Scientist: The target is hydroxymyristoyl-ACP dehydratase from an unclassified Proteiniphilum: MWIDNYFTINRKSRIENADIYDVELNPDSEIYKGHFPGEPVSPGVCSIGMIVACASRSIGSPLEIHKISRCRFLSVISPQNKPDLQIRIELTDAVLADKKPGKVYQIEASIKHKELVCLSLKGELAERSGEV

The starting antibody Fv, numbered sequentially along each chain, is: VH: QVQLQQSDAELVKPGASVKISCKASGYIDNNYKIHWVKQKPEQGLEWIGYIAMNTGFTKYNEKFKGKATLTADKSSSTAYMQLNSLTSEDSAVYFCKMTVDHYWGQGTTLTVSS VL: DIVMTQSQKFMSTSLGNRVSVTCKASQNINNYLAWFQQKPGQSPKTLIYSANQRHSGVPDRFTGSGSGTDFTLTINNVQSEDLAEYFCQQDYNKPYTFGGGTKLEIK

The two are predicted to dock like this:
């Protein structure tokens, strides 16, 4: 996945209905070097990519964004200023009448640095049903 | 559920090298570290080091620098530990451990005997 | 290096009792402590992480408590399958060190 070299997960815990991921950002990732022309990925997109990756691990299957209902970017995240983050992932099954191919989950997520909420997200993630 | 499968027990002579493998199955990404742990009955458990599966970045307990070399093949989700210049002090059970989901491999017994 | 001390190497108890295994760190490690169970001839199994978080599938009779330097694993209603050795480990600072272990016997 394109996000694989952005961060490393050091710990996963569970508190109430949420998984908590302690992550560290990789300072050598080319994604963070936004002064490189032709390859910039915004910090917000990287942060959403991390949320999806952690949620995929929580489910045990690859997920992708189905719908973003709300996303708030409250503080800039980079390896230089916030190298260690806590990502909170709360997933609940979405009620789908009779549809497959993949299951859909409601997600509420946040990214914190210490006590500072840097990003919050509400939306829906779907299992990737295809191979290839 | 990620599972860790280690290579079989090894019986080797002093001075040789050995390479122990740890294969992760059920993987969905490479955003985790594999830690290696040595266990001897009288000496308890010792942390050897880790390798980040996504980048190949390693950290070693200073005690094991020069003794252990950690590598990874992320295409096969397999971590490796090579132990060099083996002596009887290296006879132990070696475990791999995934920190994210806190799973342990089954262990690999190394016996160094003349 | 952070020294992790489990002062009791052996403990003996009876079925149904409560037992407490202690672990002391040589410096503050916040909540960066895990407890493992190892039965004879088996690999360790994670019981508790982050001082008080039960790993998936661990019975609720296992509880972790403490922070800073003093930590306790409490086993309520001890069962025959709890015959094992119990280790703590800190992951606050490298090298990530283990306690010496506590062997629990059941009479």
């Amino acid at each position: 996945m394109w996000i694989d070299n952005y961060f490393t997960i050091n710990r996963k815990s569970r508190i109430e209905n949420a998984d908590i991921y302690d992550v560290e950002l990789n300072p050598d990732s080319e994604i963070y070097k936004g002064h490189f022309p032709g390859e910039p990925v915004s910090p917000g997109v990287c942060s959403i990519g991390m949320i999806v990756a952690c949620a995929s691990r929580s489910i045990g299957s690859p997920l992708e964004i189905h719908k973003i209902s709300r996303c708030r970017f409250l503080s800039v995240i980079s390896p230089q200023n916030k190298p260690d983050l806590q990502i909170r992932i709360e997933l609940t099954d979405a009620v789908l009448a009779d549809k497959k191919p993949g299951k859909v989950y409601q997600i509420e997520a946040s990214i914190k640095h210490k006590e500072l909420v840097c990003l919050s997200l509400k939306g829906e993630l779907a299992e990737r049903s295809g191979e290839v | 559920q990620v599972q860790l499968q280690q290579s079989d027990a090894e019986l080797v002579k002093p001075g040789a090298s050995v390479k122990i493998s740890c294969k992760a199955s059920g993987y969905i990404d490479n955003n985790y570290k594999i830690h290696w742990v040595k266990q001897k009955p009288e000496q308890g458990l010792e942390w050897i080091g880790y390798i980040a599966m996504n980048t190949g970045f390693t950290k070693y307990n200073e005690k094991f620098k020069g003794k252990a070399t950690l590598t990874a093949d992320k295409s096969s989700s397999t971590a490796y530990m090579q132990l060099n210049s083996l002596t009887s002090e290296d006879s132990a059970v070696y475990f791999c451990k995934m920190t994210v989901d806190h799973y342990w491999g089954q262990g690999t017994t190394l016996t160094v005997s003349s | 290096d952070i020294v992790m001390t489990q002062s009791q190497k052996f403990m003996s108890t009876s079925l149904g009792n409560r037992v407490s295994v202690t672990c002391k760190a040589s410096q503050n490690i916040n909540n960066y402590l895990a407890w493992f169970q190892q039965k004879p001839g088996q690999s360790p199994k994670t019981l508790i992480y982050s001082a008080n978080q039960r790993h998936s599938g661990v019975p609720d009779r296992f509880t972790g408590s403490g922070s800073g330097t003093d930590f306790t694993l409490t086993i309520n209603n001890v069962q025959s399958e709890d015959l094992a050795e119990y280790f703590c480990q800190q992951d606050y600072n490298k090298p990530y060190t283990f306690g010496g272990g506590t062997k629990l016997e059941i009479k």

Colleague: All structures and outcomes here are computed predictions, not laboratory measurements.

Scientist: What does light-chain Y49->A do in the first round?

Colleague: This framework tyrosine lies against target K12 and S13 and hydrogen-bonds to the R14 backbone. The variant ranks about level with the start, which remains the parent. Alanine makes no lasting contact, so those interactions seem dispensable.

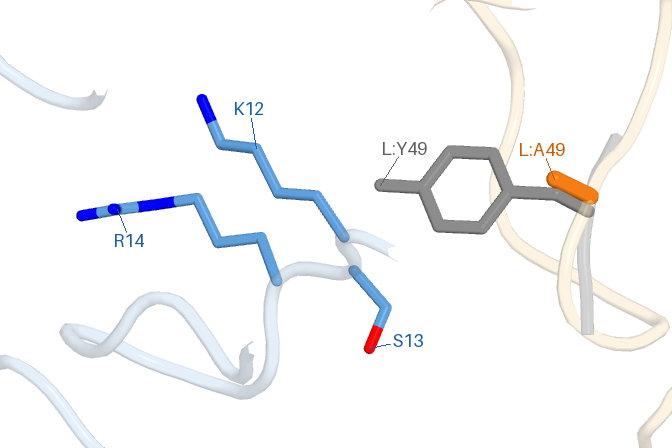
Light-chain Y49->A beside target K12, S13 and R14, with the old side chain gray, the new orange and target residues blue. Only one of the repeated predictions is pictured each time, with dashes for its possible hydrogen bonds; the discussion ignores those that don't recur across predictions.

Scientist: And heavy-chain N30->Y, in CDR-H1?

Colleague: The asparagine only grazes target D4. Predicted affinity holds steady, so the parent stays. Tyrosine rests against D4, apparently to little effect.

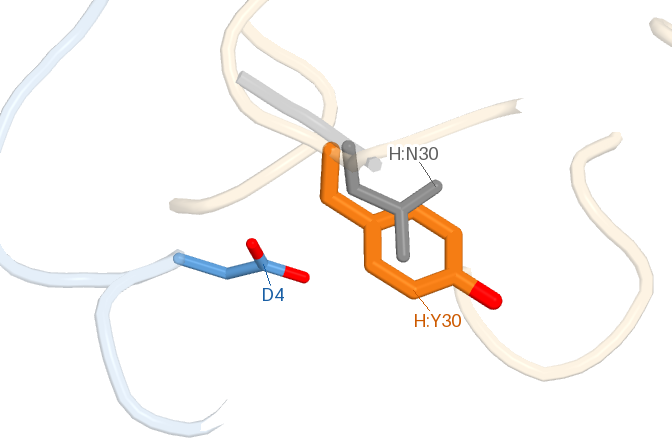
Heavy-chain N30->Y beside target D4.

Scientist: What about light-chain Y32->H/Y49->F/Q53->E?

Colleague: Y32 leans on target R11, Y49 holds the K12 to R14 stretch, and Q53 brushes S13, R14 and I15. The combination scores alongside the parent and is not kept. Histidine hardly reaches R11, phenylalanine retains only S13, and glutamate remains peripheral, suggesting a tolerant edge.

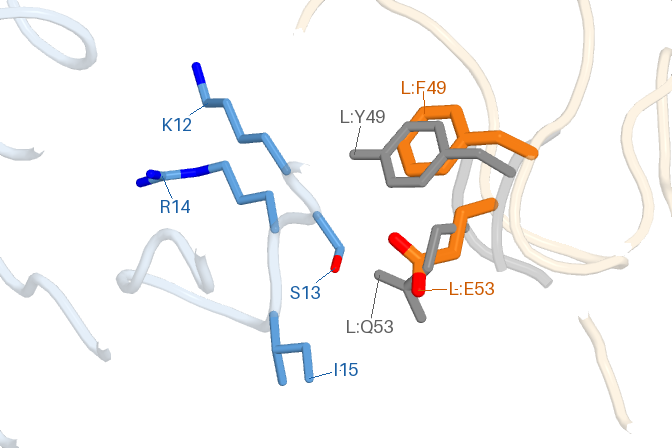
Light-chain Y49->F/Q53->E near target K12, S13, R14 and I15.

Scientist: How does heavy-chain N54->H/T99->G/V100->L fare?

Colleague: N54 hydrogen-bonds to target T8 and the D4 and F7 backbones, T99 skims I9 and N10, and V100 sits against I9 and R57. The ranking hardly moves, and the parent stands. Histidine preserves those bonds and leucine adds K12, but heavy-chain D101 loses its salt bridge to target R57. Gains and losses may cancel.

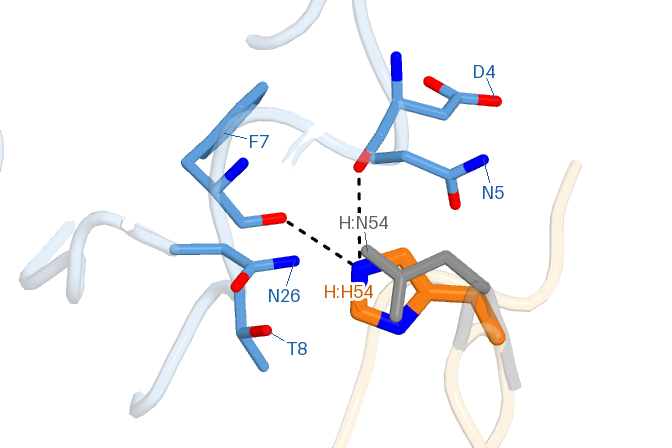
Heavy-chain N54->H among target D4, N5, F7, T8 and N26.

Scientist: What happens with heavy-chain N31->R?

Colleague: This CDR-H1 asparagine contacts target F7 and I9 and hydrogen-bonds to both backbones. The variant is expected to be a much stronger binder and becomes the parent. Arginine keeps the backbone pairing with I9, lies along F7 and D4, and adds a D4 salt bridge and a bond to the I3 backbone. Its reach and charge probably suit this acidic spot.

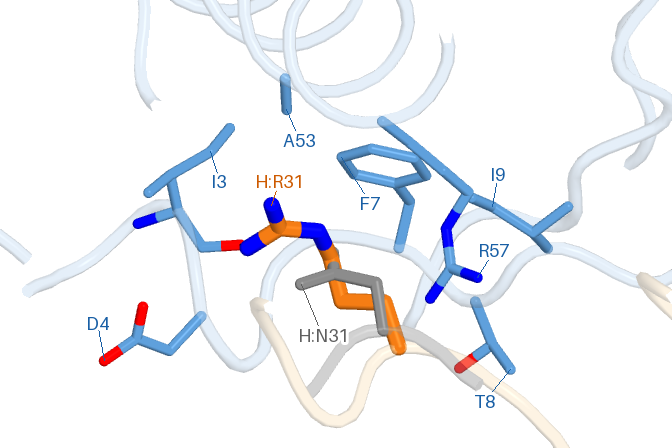
Heavy-chain N31->R with target I3, D4, F7, I9 and neighbors.

Scientist: Then heavy-chain Y32->M with light-chain S50->D/D91->N?

Colleague: Y32 has glancing contact with target T8, I9 and R57. S50 hydrogen-bonds to target R11, and D91 forms a salt bridge with it. The variant scores far below the parent and is dropped. No reliable pose emerges. Neutralizing D91 could be responsible, but the replacements cannot be separated.

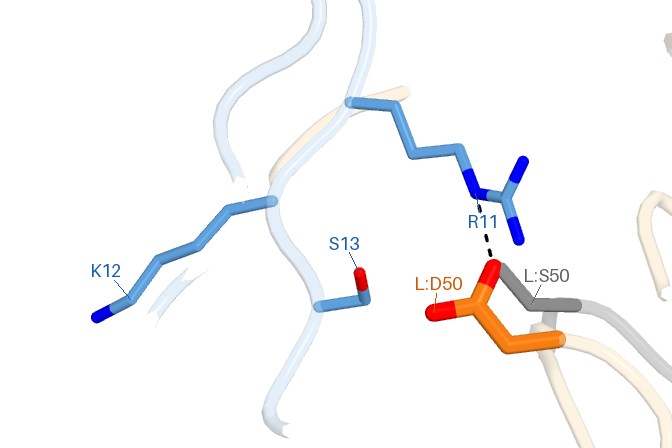
Light-chain S50->D near target R11, K12 and S13.

Scientist: What of heavy-chain T55->N, in CDR-H2?

Colleague: Threonine sits loosely by target N5, T8 and N26. Predicted affinity falls sharply, so T55 stays. Asparagine still skirts N5 and N26, while heavy-chain N54 loses its bond to target T8. New contacts appear elsewhere, however, so the size of the drop is not well explained.

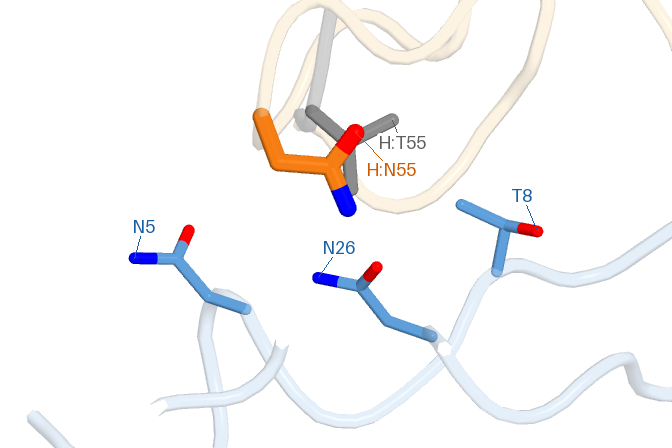
Heavy-chain T55->N near target N5, T8 and N26.

Scientist: And light-chain S50->T?

Colleague: The CDR-L2 serine hydrogen-bonds to target R11. The variant ranks much like the parent, which is retained. Threonine keeps that bond and touches S13; its extra methyl seems merely tolerated.

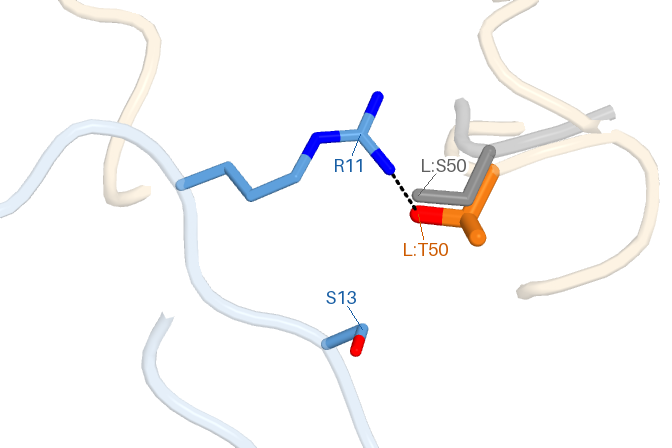
Light-chain S50->T beside target R11 and S13.

Scientist: Where does heavy-chain R31->E/N54->H/V100->D land?

Colleague: R31 engages target I3, D4, F7 and I9, N54 bonds to D4, F7 and T8, and V100 covers I9 and R57. The set is predicted to diminish binding greatly and is discarded. There is no trustworthy pose. Glutamate might repel D4, and aspartate would put charge against nonpolar I9, but neither is tested alone.

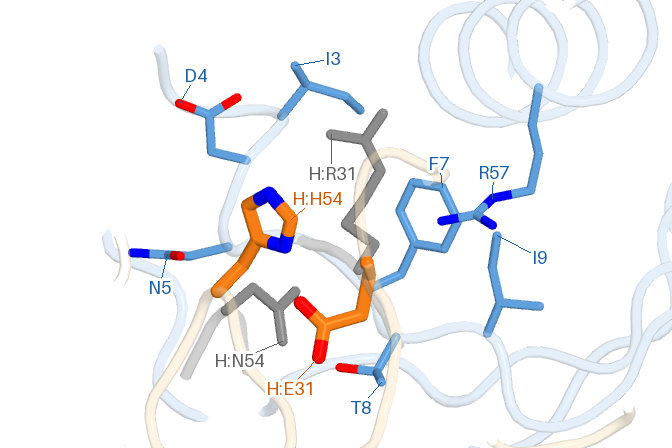
Heavy-chain R31->E/N54->H, overlaid on the parent's pose, near target I3, D4, F7, T8 and I9.

Scientist: What does light-chain D91->K do?

Colleague: This CDR-L3 aspartate pairs with target R11. The variant ranks far worse, so D91 remains. No dependable pose is found, plausibly because lysine turns attraction into repulsion.

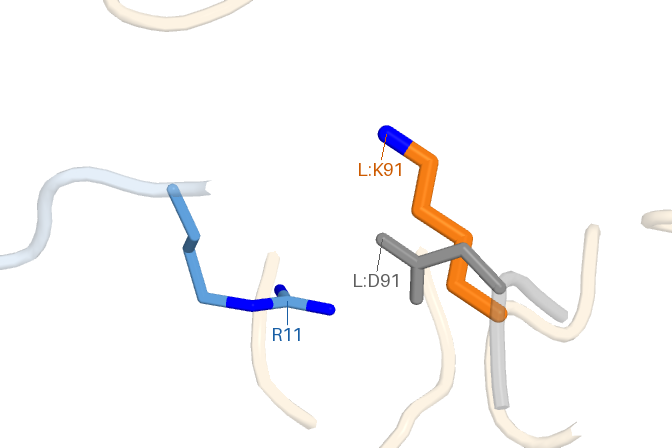
Light-chain D91->K, overlaid on the parent's pose, beside target R11.

Scientist: How about heavy-chain T99->N, in CDR-H3?

Colleague: In the current parent, threonine hydrogen-bonds to the target N10 backbone. Predicted affinity rises, and this becomes the parent. Asparagine bonds to both the I9 and N10 backbones, probably because its amide can both donate and accept along the strand. Heavy-chain V100 also gains target K12, although heavy-chain R31 loses its salt bridge.

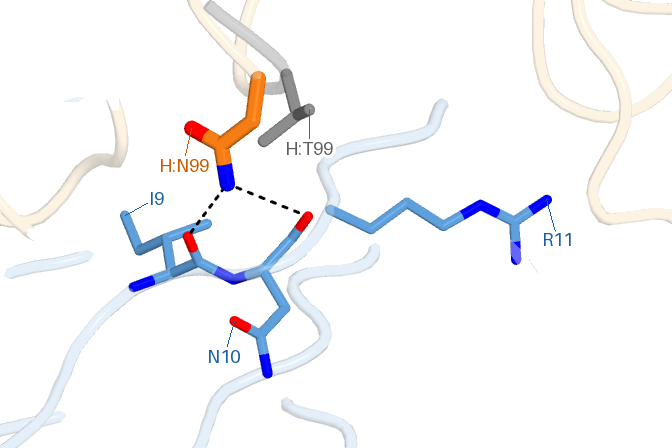
Heavy-chain T99->N along target I9, N10 and R11.

Scientist: And next door, heavy-chain V100->F?

Colleague: Valine now nestles against target I9 and K12. The variant is expected to be a weaker binder and is set aside. Phenylalanine reaches R11 and R57 too, so the contacts don't explain the decline. Perhaps the ring is too bulky.

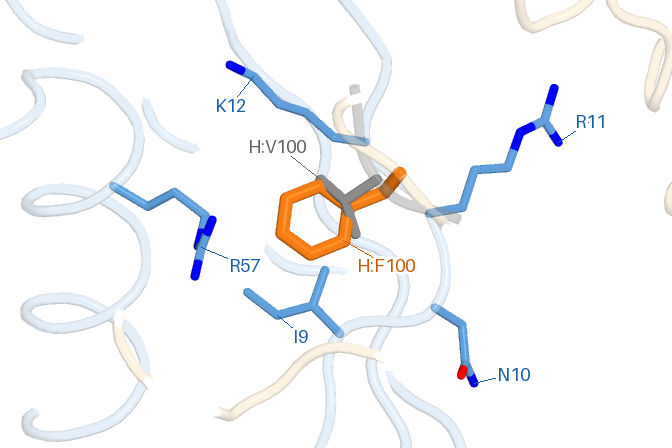
Heavy-chain V100->F among target I9, N10, R11, K12 and R57.

Scientist: What comes of heavy-chain T55->L/F57->K with light-chain P95->L?

Colleague: T55 only brushes target N5, T8 and N26, and neither F57 nor P95 has a persistent contact. Together the replacements are predicted to boost binding, and all enter the parent. L55 settles against N5 and N26, K57 hydrogen-bonds to N26 and pairs with D28, and L95 still makes no steady contact. Heavy-chain R31 regains its salt bridge, heavy-chain K74 bonds to target N5, and light-chain Y32 to target D22. The wider footprint may help, though no single replacement can take credit.

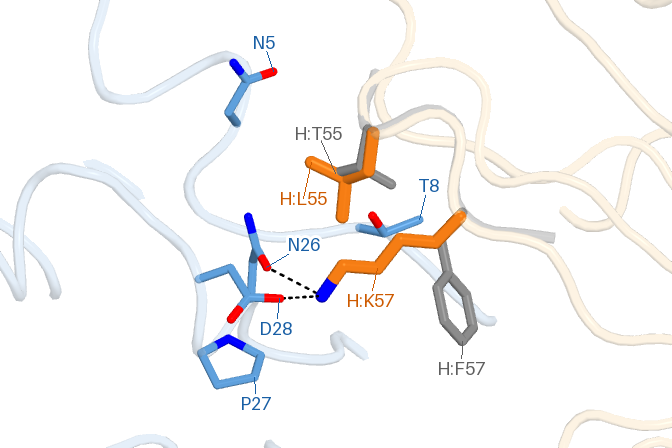
Heavy-chain T55->L/F57->K near target N5, N26, P27 and D28.

Scientist: What about light-chain Y32->Q?

Colleague: The CDR-L1 tyrosine rests on target R11 and bonds to D22. Predicted affinity is essentially unchanged, and Y32 stays. Glutamine gives up D22 but both lies against and hydrogen-bonds to R11, apparently an even trade.

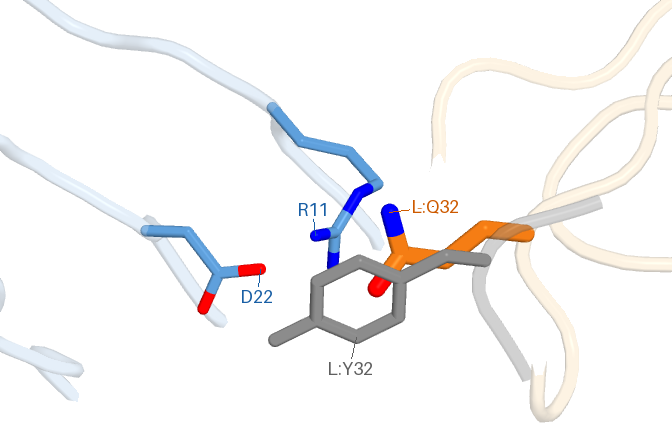
Light-chain Y32->Q beside target R11 and D22.

Scientist: And heavy-chain D101->G with light-chain Y32->D/D91->R?

Colleague: D101 forms a salt bridge with target R57, Y32 contacts R11 and D22, and D91 pairs with R11. The variant scores below the parent and is not adopted. Glycine loses R57 and R91 scarcely meets R11, while D32 takes over the R11 salt bridge. That may soften the charge reversal, but the individual effects are unresolved.

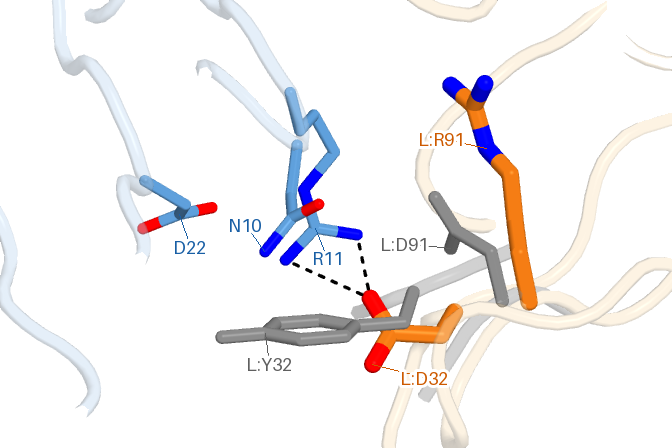
Light-chain Y32->D/D91->R near target N10, R11 and D22.

Scientist: Which design is best overall?

Colleague: It carries heavy-chain N31->R/T55->L/F57->K/T99->N and light-chain P95->L, and ranks far better than the start, with a confidently modelled interface. Its sequence is: VH: QVQLQQSDAELVKPGASVKISCKASGYIDNRYKIHWVKQKPEQGLEWIGYIAMNLGKTKYNEKFKGKATLTADKSSSTAYMQLNSLTSEDSAVYFCKMNVDHYWGQGTTLTVSS VL: DIVMTQSQKFMSTSLGNRVSVTCKASQNINNYLAWFQQKPGQSPKTLIYSANQRHSGVPDRFTGSGSGTDFTLTINNVQSEDLAEYFCQQDYNKLYTFGGGTKLEIK

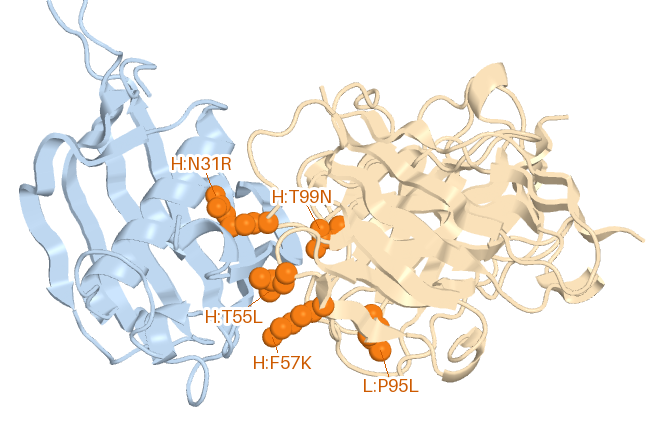
The final complex, target pale blue and binder pale orange, with side chains that differ from the start as orange spheres.

Scientist: So what does this target want from a binder?

Colleague: The predictions favor hydrogen bonds along the target's F7 to N10 strand, surrounded by matched charges. On the heavy chain, that means arginine at 31 reaching target D4, asparagine at 99 bonding to the strand's backbone, a hydrogen-bonding residue at 54, and a modest aliphatic residue at 100 against target I9. Leucine at 55 and lysine at 57 are favored as part of a group. Heavy-chain K33 and D101 pair with target E24 and R57 in the final model, though neither is tested alone.

On the light chain, the predictions favor an acid at 91 facing target R11, while 32, 49 and 50 tolerate some change. They argue against positive charge at light-chain 91, asparagine at heavy-chain 55, phenylalanine at heavy-chain 100 and, less certainly, acids at heavy-chain 31 and 100.